# Side-chain swaps in a minibinder for the SOUL heme-binding protein

The target is the SOUL heme-binding protein from Micrococcales.

Target sequence: MTQVQKYEVVKSYKDFEVRDYAPFITVSTHESGNMLSAGNQAFRELANFIFGGNQESRQIPMTTPVTEVPVDDGFEVSFVMPHDMAMRDMPTPSGANLKIAEHPAVKMAAIRFSGTVGNNSFPNNEKKLKDLLLAQGIEFDPTPIYARYNAPTTPFFLRRNEVLLSLKA

Starting binder sequence: QKFNREALRKKLDELEDELKYGIKEIEERGLTKDNLTEERKEDVEEWKEETKEHIEFFKEKLQ

Backbone model:
């Protein structure tokens, strides 16, 4: 079973959740292009790393979600490390393209939806979540996190997709 | 650097099984090429292409 990034649901609204995320570690790379092409390119780099393409030749279990954050001309794409790994346990990337980072515990709002990457569902649900948070008077960091929980072999209508927004503590 | 071939094989097998299941789900919902709107045709083709890209990654590593 693929590990899901650790969080606790704090409050459930009709169309979104507020969650407390445990501290986590990511491995990330930046790829130019649209969400689909950046995601495919980053997958090759990140999968290579977790399946032993690192200096220690160590395999790391795959987790969900894979996250994509819009930046300048592309996306920063991240894998979340298993929650029981510490920074000292991380193998060394073979090249300079990957960044390993620690993140503190954080509160986030999440909206869940299905669909493909290329049909604007992520930007549309980003707007929907922002509008819902504004309506509730909840302050948030406007930088979206696009989260995908399924391998692309999963039919688009069965996928768990989310937009996450970090909340002001 | 040595890739974990057992883990790669296991993941490839999982993806190929998921693809078979996904094709069955698409067919059961009547989402075949000939009876879809243009938007739905694009969704199915995107799904096929992403799936192919990921499966090919694992096949390449196992060669």
């Amino acid at each position: 079973m693929t590990q899901v990034q650790k969080y606790e649901v704090v409050k459930s609204y009709k169309d979104f959740e507020v969650r407390d995320y445990a501290p986590f570690i990511t491995v990330s790379t930046h790829e130019s292009g649209n969400m689909l092409s950046a995601g495919n390119q980053a997958f090759r780099e990140l999968a290579n790393f977790i399946f032993g393409g690192n200096q220690e030749s160590r395999q790391i279990p795959m987790t969900t979600p894979v996250t994509e954050v819009p930046v300048d001309d592309g996306f920063e794409v991240s894998f979340v490390m298993p929650h029981d790994m510490a920074m000292r346990d991380m193998p060394t990337p073979s090249g300079a393209n990957l960044k390993i980072a620690e993140h503190p515990a954080v509160k986030m709002a999440a909206i869940r939806f299905s669909g493909t990457v290329g049909n604007n569902s992520f930007p549309n649900n980003e707007k929907k979540l922002k509008d819902l948070l504004l309506a509730q008077g909840i302050e948030f960091d406007p930088t979206p996190i696009y989260a995908r929980y399924n391998a692309p072999t999963t039919p688009f209508f069965l996928r768990r997709n989310e937009v996450l927004l970090s909340l002001k503590a | 650097q040595k890739f974990n071939r057992e883990a790669l094989r296991k993941k490839l097998d999982e993806l190929e099984d998921e693809l078979k299941y996904g094709i069955k789900e698409i067919e059961e919902r009547g989402l075949t090429k000939d009876n879809l709107t243009e938007e739905r045709k694009e969704d199915v083709e995107e799904w096929k292409e992403e799936t192919k890209e990921h499966i090919e990654f694992f096949k390449e590593k196992l060669q």

Every structure here, and every gain, loss or tie, is computed rather than measured.

## The N-terminal loop and the two helices

Trial 1 makes the swaps K2F+E18D+F58L+K61M and gives a far poorer predicted binder. In the starting binder, K2 in the N-terminal loop makes a backbone hydrogen bond to target S57, and E18 in helix 1 hydrogen-bonds to target T153. In helix 2, F58 rests against target F43 and F51, while K61 hydrogen-bonds to target N48. The variant cannot be placed reliably on the target, and no single swap can be blamed. The starting design remains the parent sequence, the best so far and the basis for the next trial.

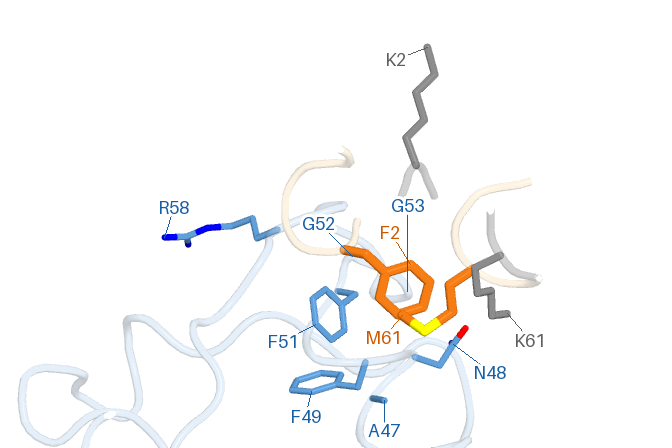
K2F and K61M overlaid on the parent pose near target N48, F51, G52 and G53, with old side chains gray, new ones orange and target residues blue. The close-ups each come from a single predicted structure, whose polar contacts are dashed; the description keeps to bonds found in a majority of the models.

Trial 2, I55A in helix 2, also yields a far poorer predicted binder. Binder I55 only grazes target T153, yet with alanine there is no convincing bound arrangement. So slight a contact does not explain the loss; the larger side chain may support the binder's own fold. I55 stays.

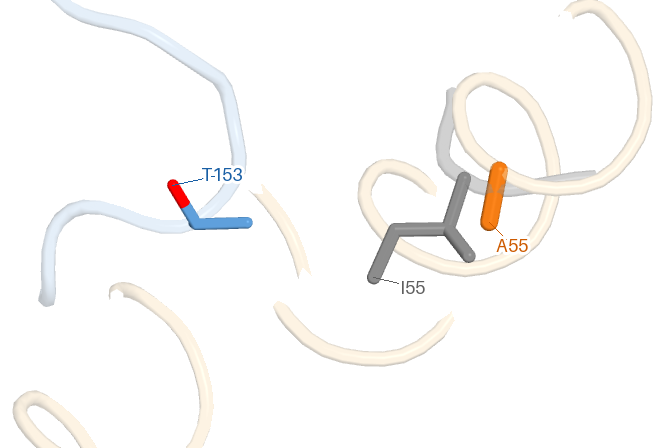
The I55A swap beside target T153.

## The target-facing side of helix 2

With W47Y, trial 3 produces a far better predicted binder. Binder W47 lies along target T153, T154 and P155 and hydrogen-bonds to the backbone of P152, T153 and T154 in that loop. Tyrosine preserves the packing and bonds only to the backbone of target T153. Its smaller ring and terminal hydroxyl may fit the loop more comfortably, even with fewer bonding partners. Y47 enters the parent sequence.

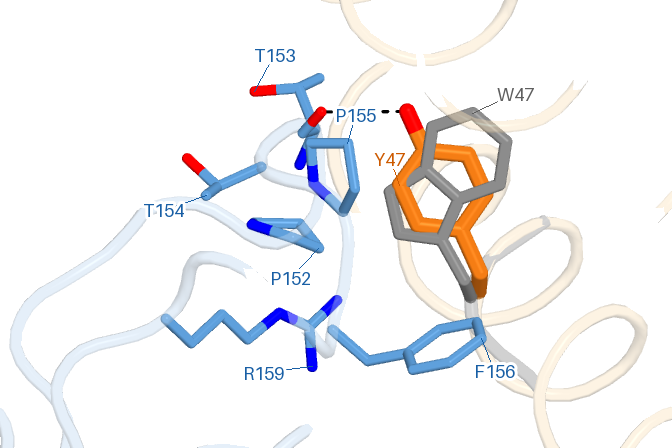
W47Y against the target loop from P152 to P155, with F156 and R159 nearby.

Trial 4 tests E50I, and the result is a far poorer predicted binder. Binder E50 touches target L36 and P152 and forms salt bridges with target R148 and R159. The variant has no dependable pose. A branched hydrocarbon may sit badly beside these arginines, although the trial cannot separate lost charge from changed shape. The parent sequence retains E50.

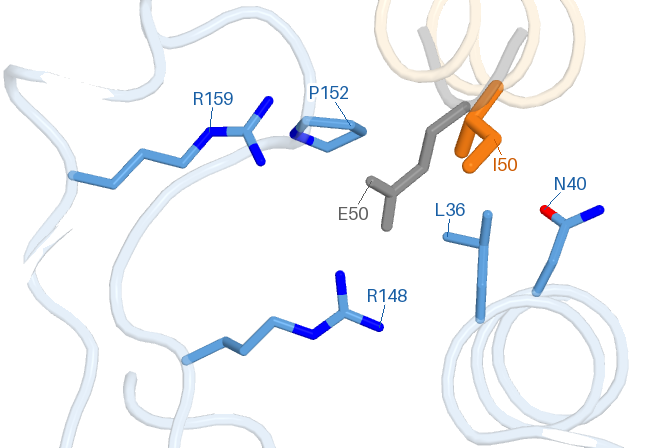
E50I among target L36, P152, R148 and R159.

In trial 5, F57L makes the design a far poorer predicted binder. The ring of binder F57 spreads over F43, R44, A47 and N48 on a target helix. Leucine is also hydrophobic, but no clear binding mode emerges with it, suggesting that this patch favors a broad, flat side chain. The swap is dropped.

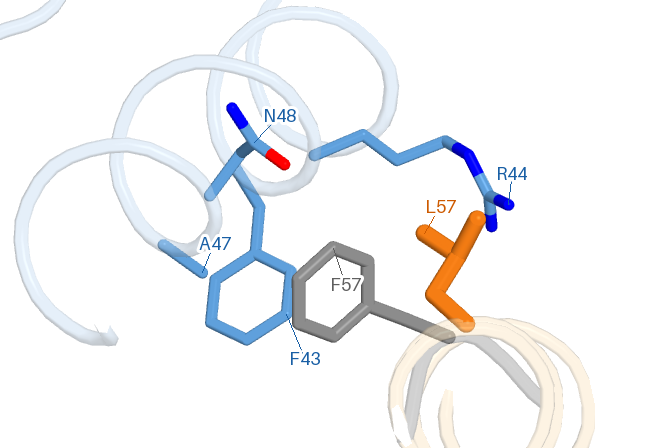
F57L overlaid on the parent pose, facing target F43, R44, A47 and N48.

Trial 6, E46D, gives a poorer predicted binder. Binder E46 contacts target L36, T116 and V117 and hydrogen-bonds to the target backbone at V117 and G118. Aspartate keeps only the packing against target L36 and T116. Because the charge is unchanged and the side chain is one methylene shorter, reach is the likely issue. E46 is kept.

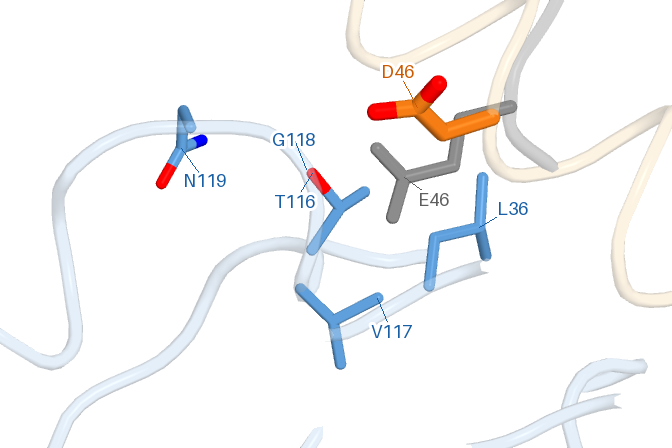
E46D beside target L36, T116, V117 and G118.

## Contacts around target F51 and T153

Trial 7 combines K2Y+A7E+K11Y+T51N into a far poorer predicted binder. Binder Y2 loses the backbone bond that K2 makes to target S57. In helix 1, E7 keeps alanine's contact with target Q59 but loses target F51, while Y11 keeps lysine's contact with F51 and adds target F43. In helix 2, N51 retains threonine's bond to the backbone of target P152 and adds one to T153. Binder Q1 also loses its hydrogen bond to target S94. A disturbed N-terminal region may outweigh the new contacts, but the swaps are not tested separately, and none is carried forward.

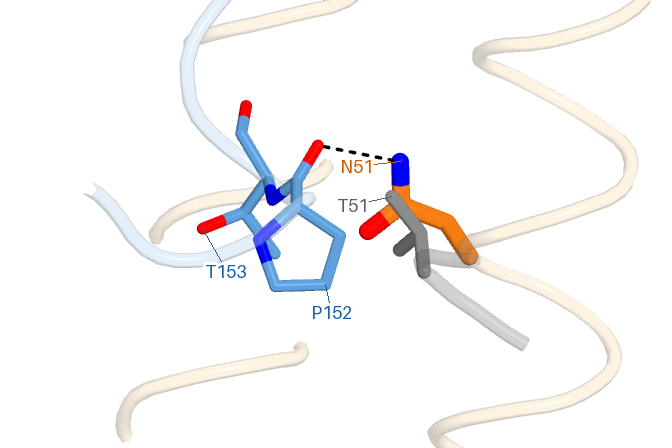
The T51N swap next to target P152 and T153.

A7I+E18M+L31I+T51V, in trial 8, is likewise a far poorer predicted binder. In the parent sequence, A7 meets target F51 and Q59, and L31, in the loop between the helices, meets target F156 and F157. Binder E18 and T51 hydrogen-bond to target T153 and the P152 backbone, respectively. Methionine and valine side chains cannot replace those bonds, which may contribute, but the variant's placement is too uncertain to assign a cause. The parent sequence stands.

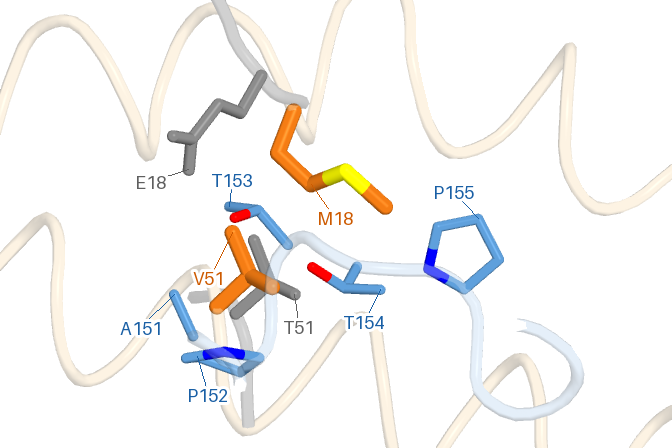
E18M and T51V overlaid on the parent pose along target A151 to P155.

Trial 9 introduces F3Y, leaving an about equally good predicted binder. Binder F3, in the N-terminal loop, sits against target N48, G52 and G53. Tyrosine holds these contacts and adds a hydrogen bond to N48, while binder E25 loses touch with target L158. A new hydrogen bond need not help, since its partners may give up bonds to water to form it. F3 stays.

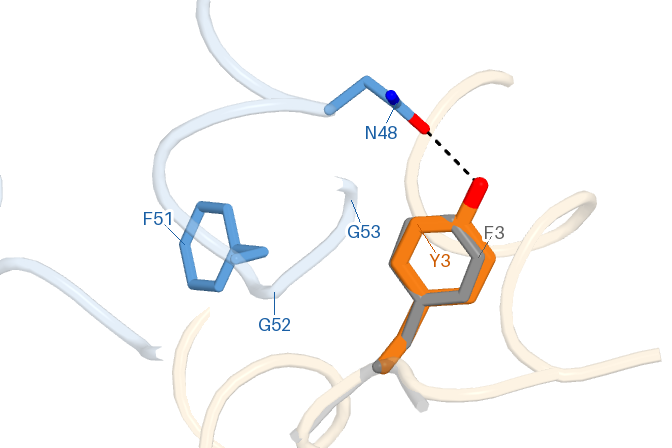
F3Y near target N48, F51, G52 and G53.

## The helices opposite the target's arginines and phenylalanines

Trial 10 puts E50P into helix 2 and gives a far poorer predicted binder. Proline makes no lasting target contact, so glutamate's packing and its salt bridges to target R148 and R159 disappear. Helix 1 contacts change too: binder E18 gains bonds to target T154, while binder E25 and I26 lose target L158 and F157, respectively. Proline lacks the backbone NH that a helix uses, so distortion plausibly adds to the damage. The swap is discarded.

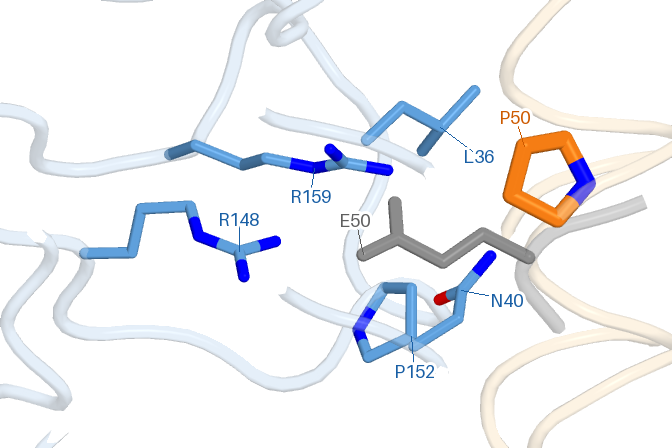
E50P with target L36, N40, P152, R148 and R159.

The F57D variant of trial 11 is a far poorer predicted binder. A short, charged group replaces the ring covering target F43, R44, A47 and N48, and no trustworthy complex results. The nearby arginine apparently cannot compensate for the lost surface. As with leucine, the inference is that this position favors an aromatic ring, and binder F57 remains.

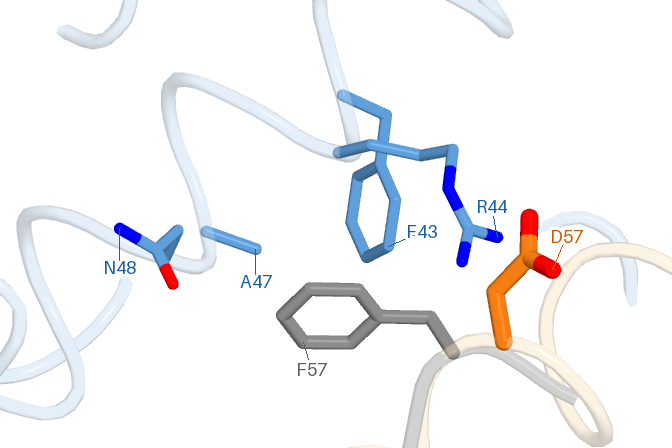
F57D overlaid on the parent pose beside target F43, R44, A47 and N48.

Trial 12 makes the swap E25D in helix 1, and the design becomes a far poorer predicted binder. Binder E25 leans on target P155 and L158, whereas the aspartate variant has no well-defined position on the target. Aspartate offers less hydrocarbon for packing and is less suited to helices; either could matter. E25 is retained.

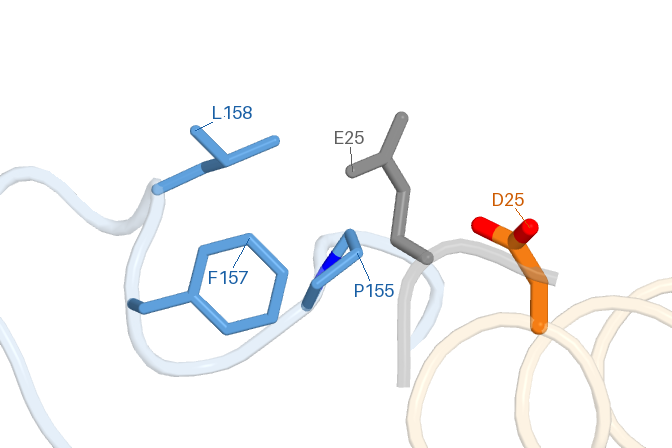
E25D near target P155, F157 and L158.

## The binder's N-terminus

In trial 13, F3L yields a better predicted binder. Where binder F3 touches target N48, G52 and G53, leucine touches only G52, so the contacts alone do not explain the gain. Given that tyrosine ties with phenylalanine, a smaller, nonaromatic side chain may be easier to accommodate beside this target loop. L3 joins Y47 in the parent sequence.

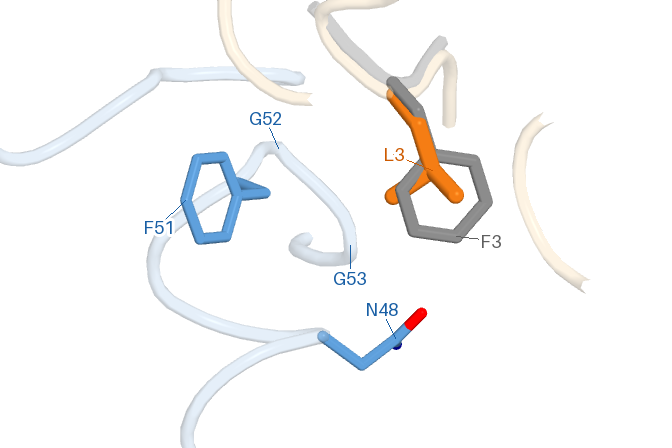
F3L beside target N48, F51, G52 and G53.

Trial 14, Q1G, gives neither a better nor a poorer predicted binder. Binder Q1 rests on target N54 and hydrogen-bonds to target S94. Glycine exchanges these for a bond between its own backbone and that of N54, suggesting that the terminal side chain is dispensable. The parent sequence keeps Q1.

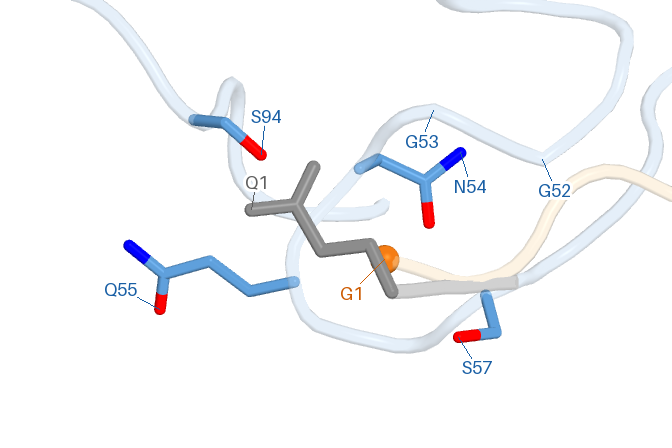
Q1G near target N54, Q55 and S94.

## The target surfaces around F43 and P155

With H54T in helix 2, trial 15 gives a comparable predicted binder. Histidine and threonine both lie against target F43 and P152, so the smaller side chain seems sufficient here. The swap is not adopted in this trial.

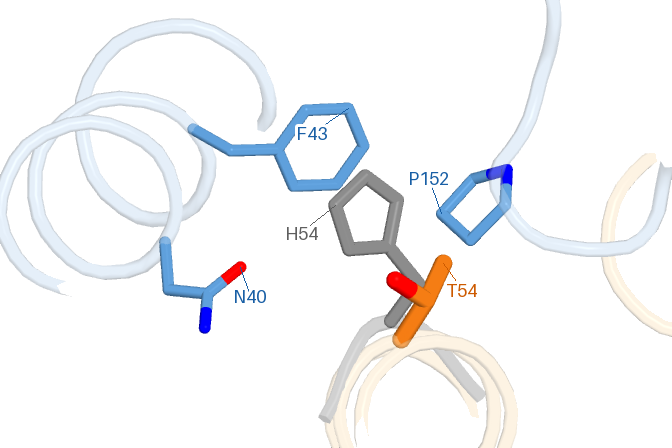
H54T with target N40, F43 and P152.

Trial 16 tries E53Y, one position earlier, and the variant is about as good a predicted binder as its parent. Binder E53 touches target N40. Tyrosine extends to target R44 as well, and binder H54 gains a hydrogen bond to N40. These additions bring no clear benefit, and the parent sequence is unchanged.

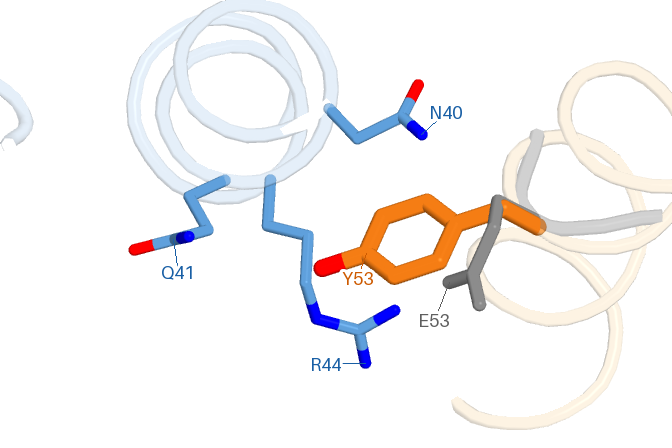
E53Y facing target N40, Q41 and R44.

Y21W in helix 1, trial 17, also makes a similarly good predicted binder. Binder Y21 has no persistent target contact in the parent, while the larger tryptophan reaches target P155 and L158. That nonpolar patch suits an indole ring chemically, but covering it appears to add little. Y21 stays.

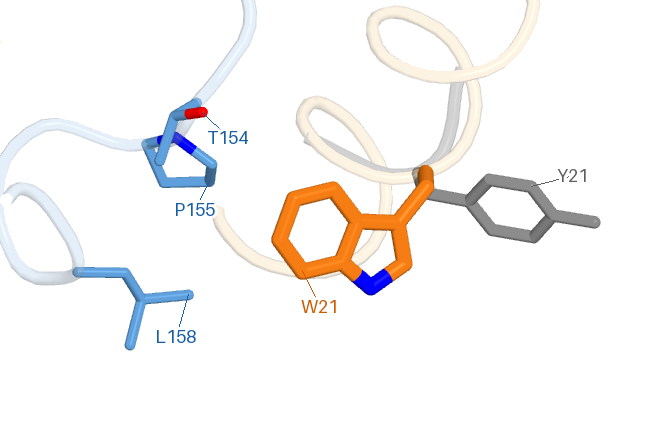
Y21W beside target T154, P155 and L158.

Trial 18, F57W, leaves the design an equally good predicted binder, or nearly so. Tryptophan covers target F43, R44, A47 and N48 just as phenylalanine does. Elsewhere, binder E25, L31 and E46 lose their packing against target P155, F156 and V117, respectively. Set beside leucine and aspartate, the tie supports a preference for an aromatic face at binder position 57, with no reward for extra size. F57 is kept.

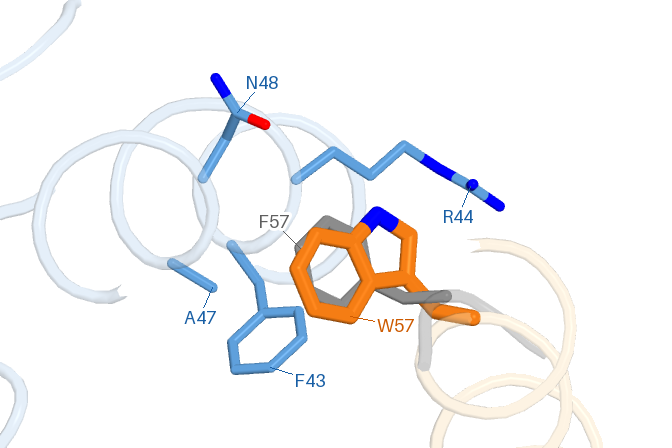
F57W against target F43, R44, A47 and N48.

Trial 19 applies E50S+T51S+E53Y+H54T along helix 2 and produces a better predicted binder. Binder S50 gives up the salt bridges to target R148 and R159 and only brushes target L36, N40 and P152. Binder S51 keeps threonine's contact with target T153 and hydrogen-bonds to the P152 backbone, which T51 does not do in the current parent. Binder Y53 adds packing and a backbone hydrogen bond with target R44 to the existing N40 contact, and binder T54 still meets target F43 and P152.

Contacts shift beyond the swaps as well. Binder K11 reaches target M62 and binder E18 bonds to target T154, while binder E25, L31 and F57 lose target P155, F156 and F43, respectively. E53Y and H54T are each neutral alone, and neither serine is tested alone, so the gain belongs to the set, which is carried forward. The salt bridges are evidently dispensable in this setting, suggesting that isoleucine and proline fare badly at binder position 50 partly through their shape or nonpolar character.

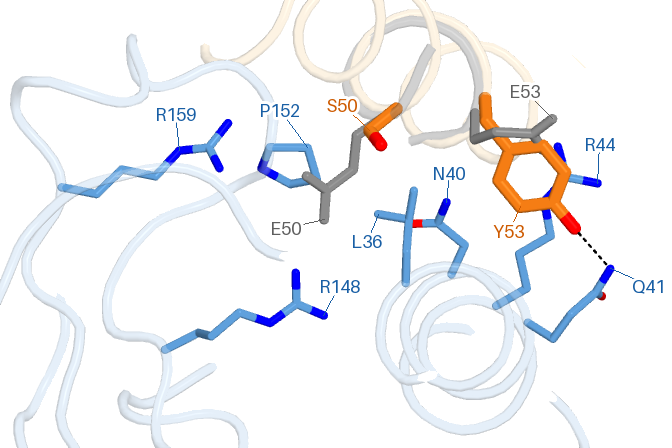
E50S and E53Y among target L36, N40, R44, R148, P152 and R159.

## The interface as a whole

The best design carries F3L+W47Y+E50S+T51S+E53Y+H54T and is a far better predicted binder than the start, with a confidently modelled interface.

Final binder sequence: QKLNREALRKKLDELEDELKYGIKEIEERGLTKDNLTEERKEDVEEYKESSKYTIEFFKEKLQ

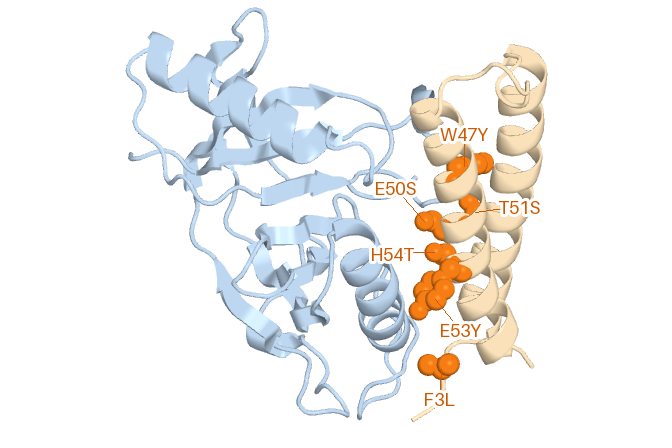
The whole final complex, with the target pale blue, the binder pale orange and side chains that differ from the start as orange spheres.

The predictions favor a binder that meets the target's P152 to P155 loop with both packing and hydrogen bonds. Tyrosine at binder position 47 gives the clearest single gain, and E18 and S51 supply further polar contacts in the best design. Binder position 46 favors glutamate, which is long enough to reach the target backbone at V117 and G118.

Against the target helix around R44, the predictions favor an aromatic ring at binder position 57, either phenylalanine or tryptophan, and they favor S50, S51, Y53 and T54 as a group along helix 2. Leucine is preferred to the aromatic residues tried at binder position 3. In the final model, binder A7, L8, K11 and F58 surround target F51, and binder E25, I26, R29 and L31 surround target F157, although most of these positions are not tested individually.

The predictions disfavor isoleucine or proline at binder position 50, loss of the ring at 57, shortening E25 or E46 to aspartate, and trimming I55 to alanine. They also give little reason to pursue extra contacts for their own sake, since added contacts at binder positions 3, 21 and 53 each leave predicted binding about the same.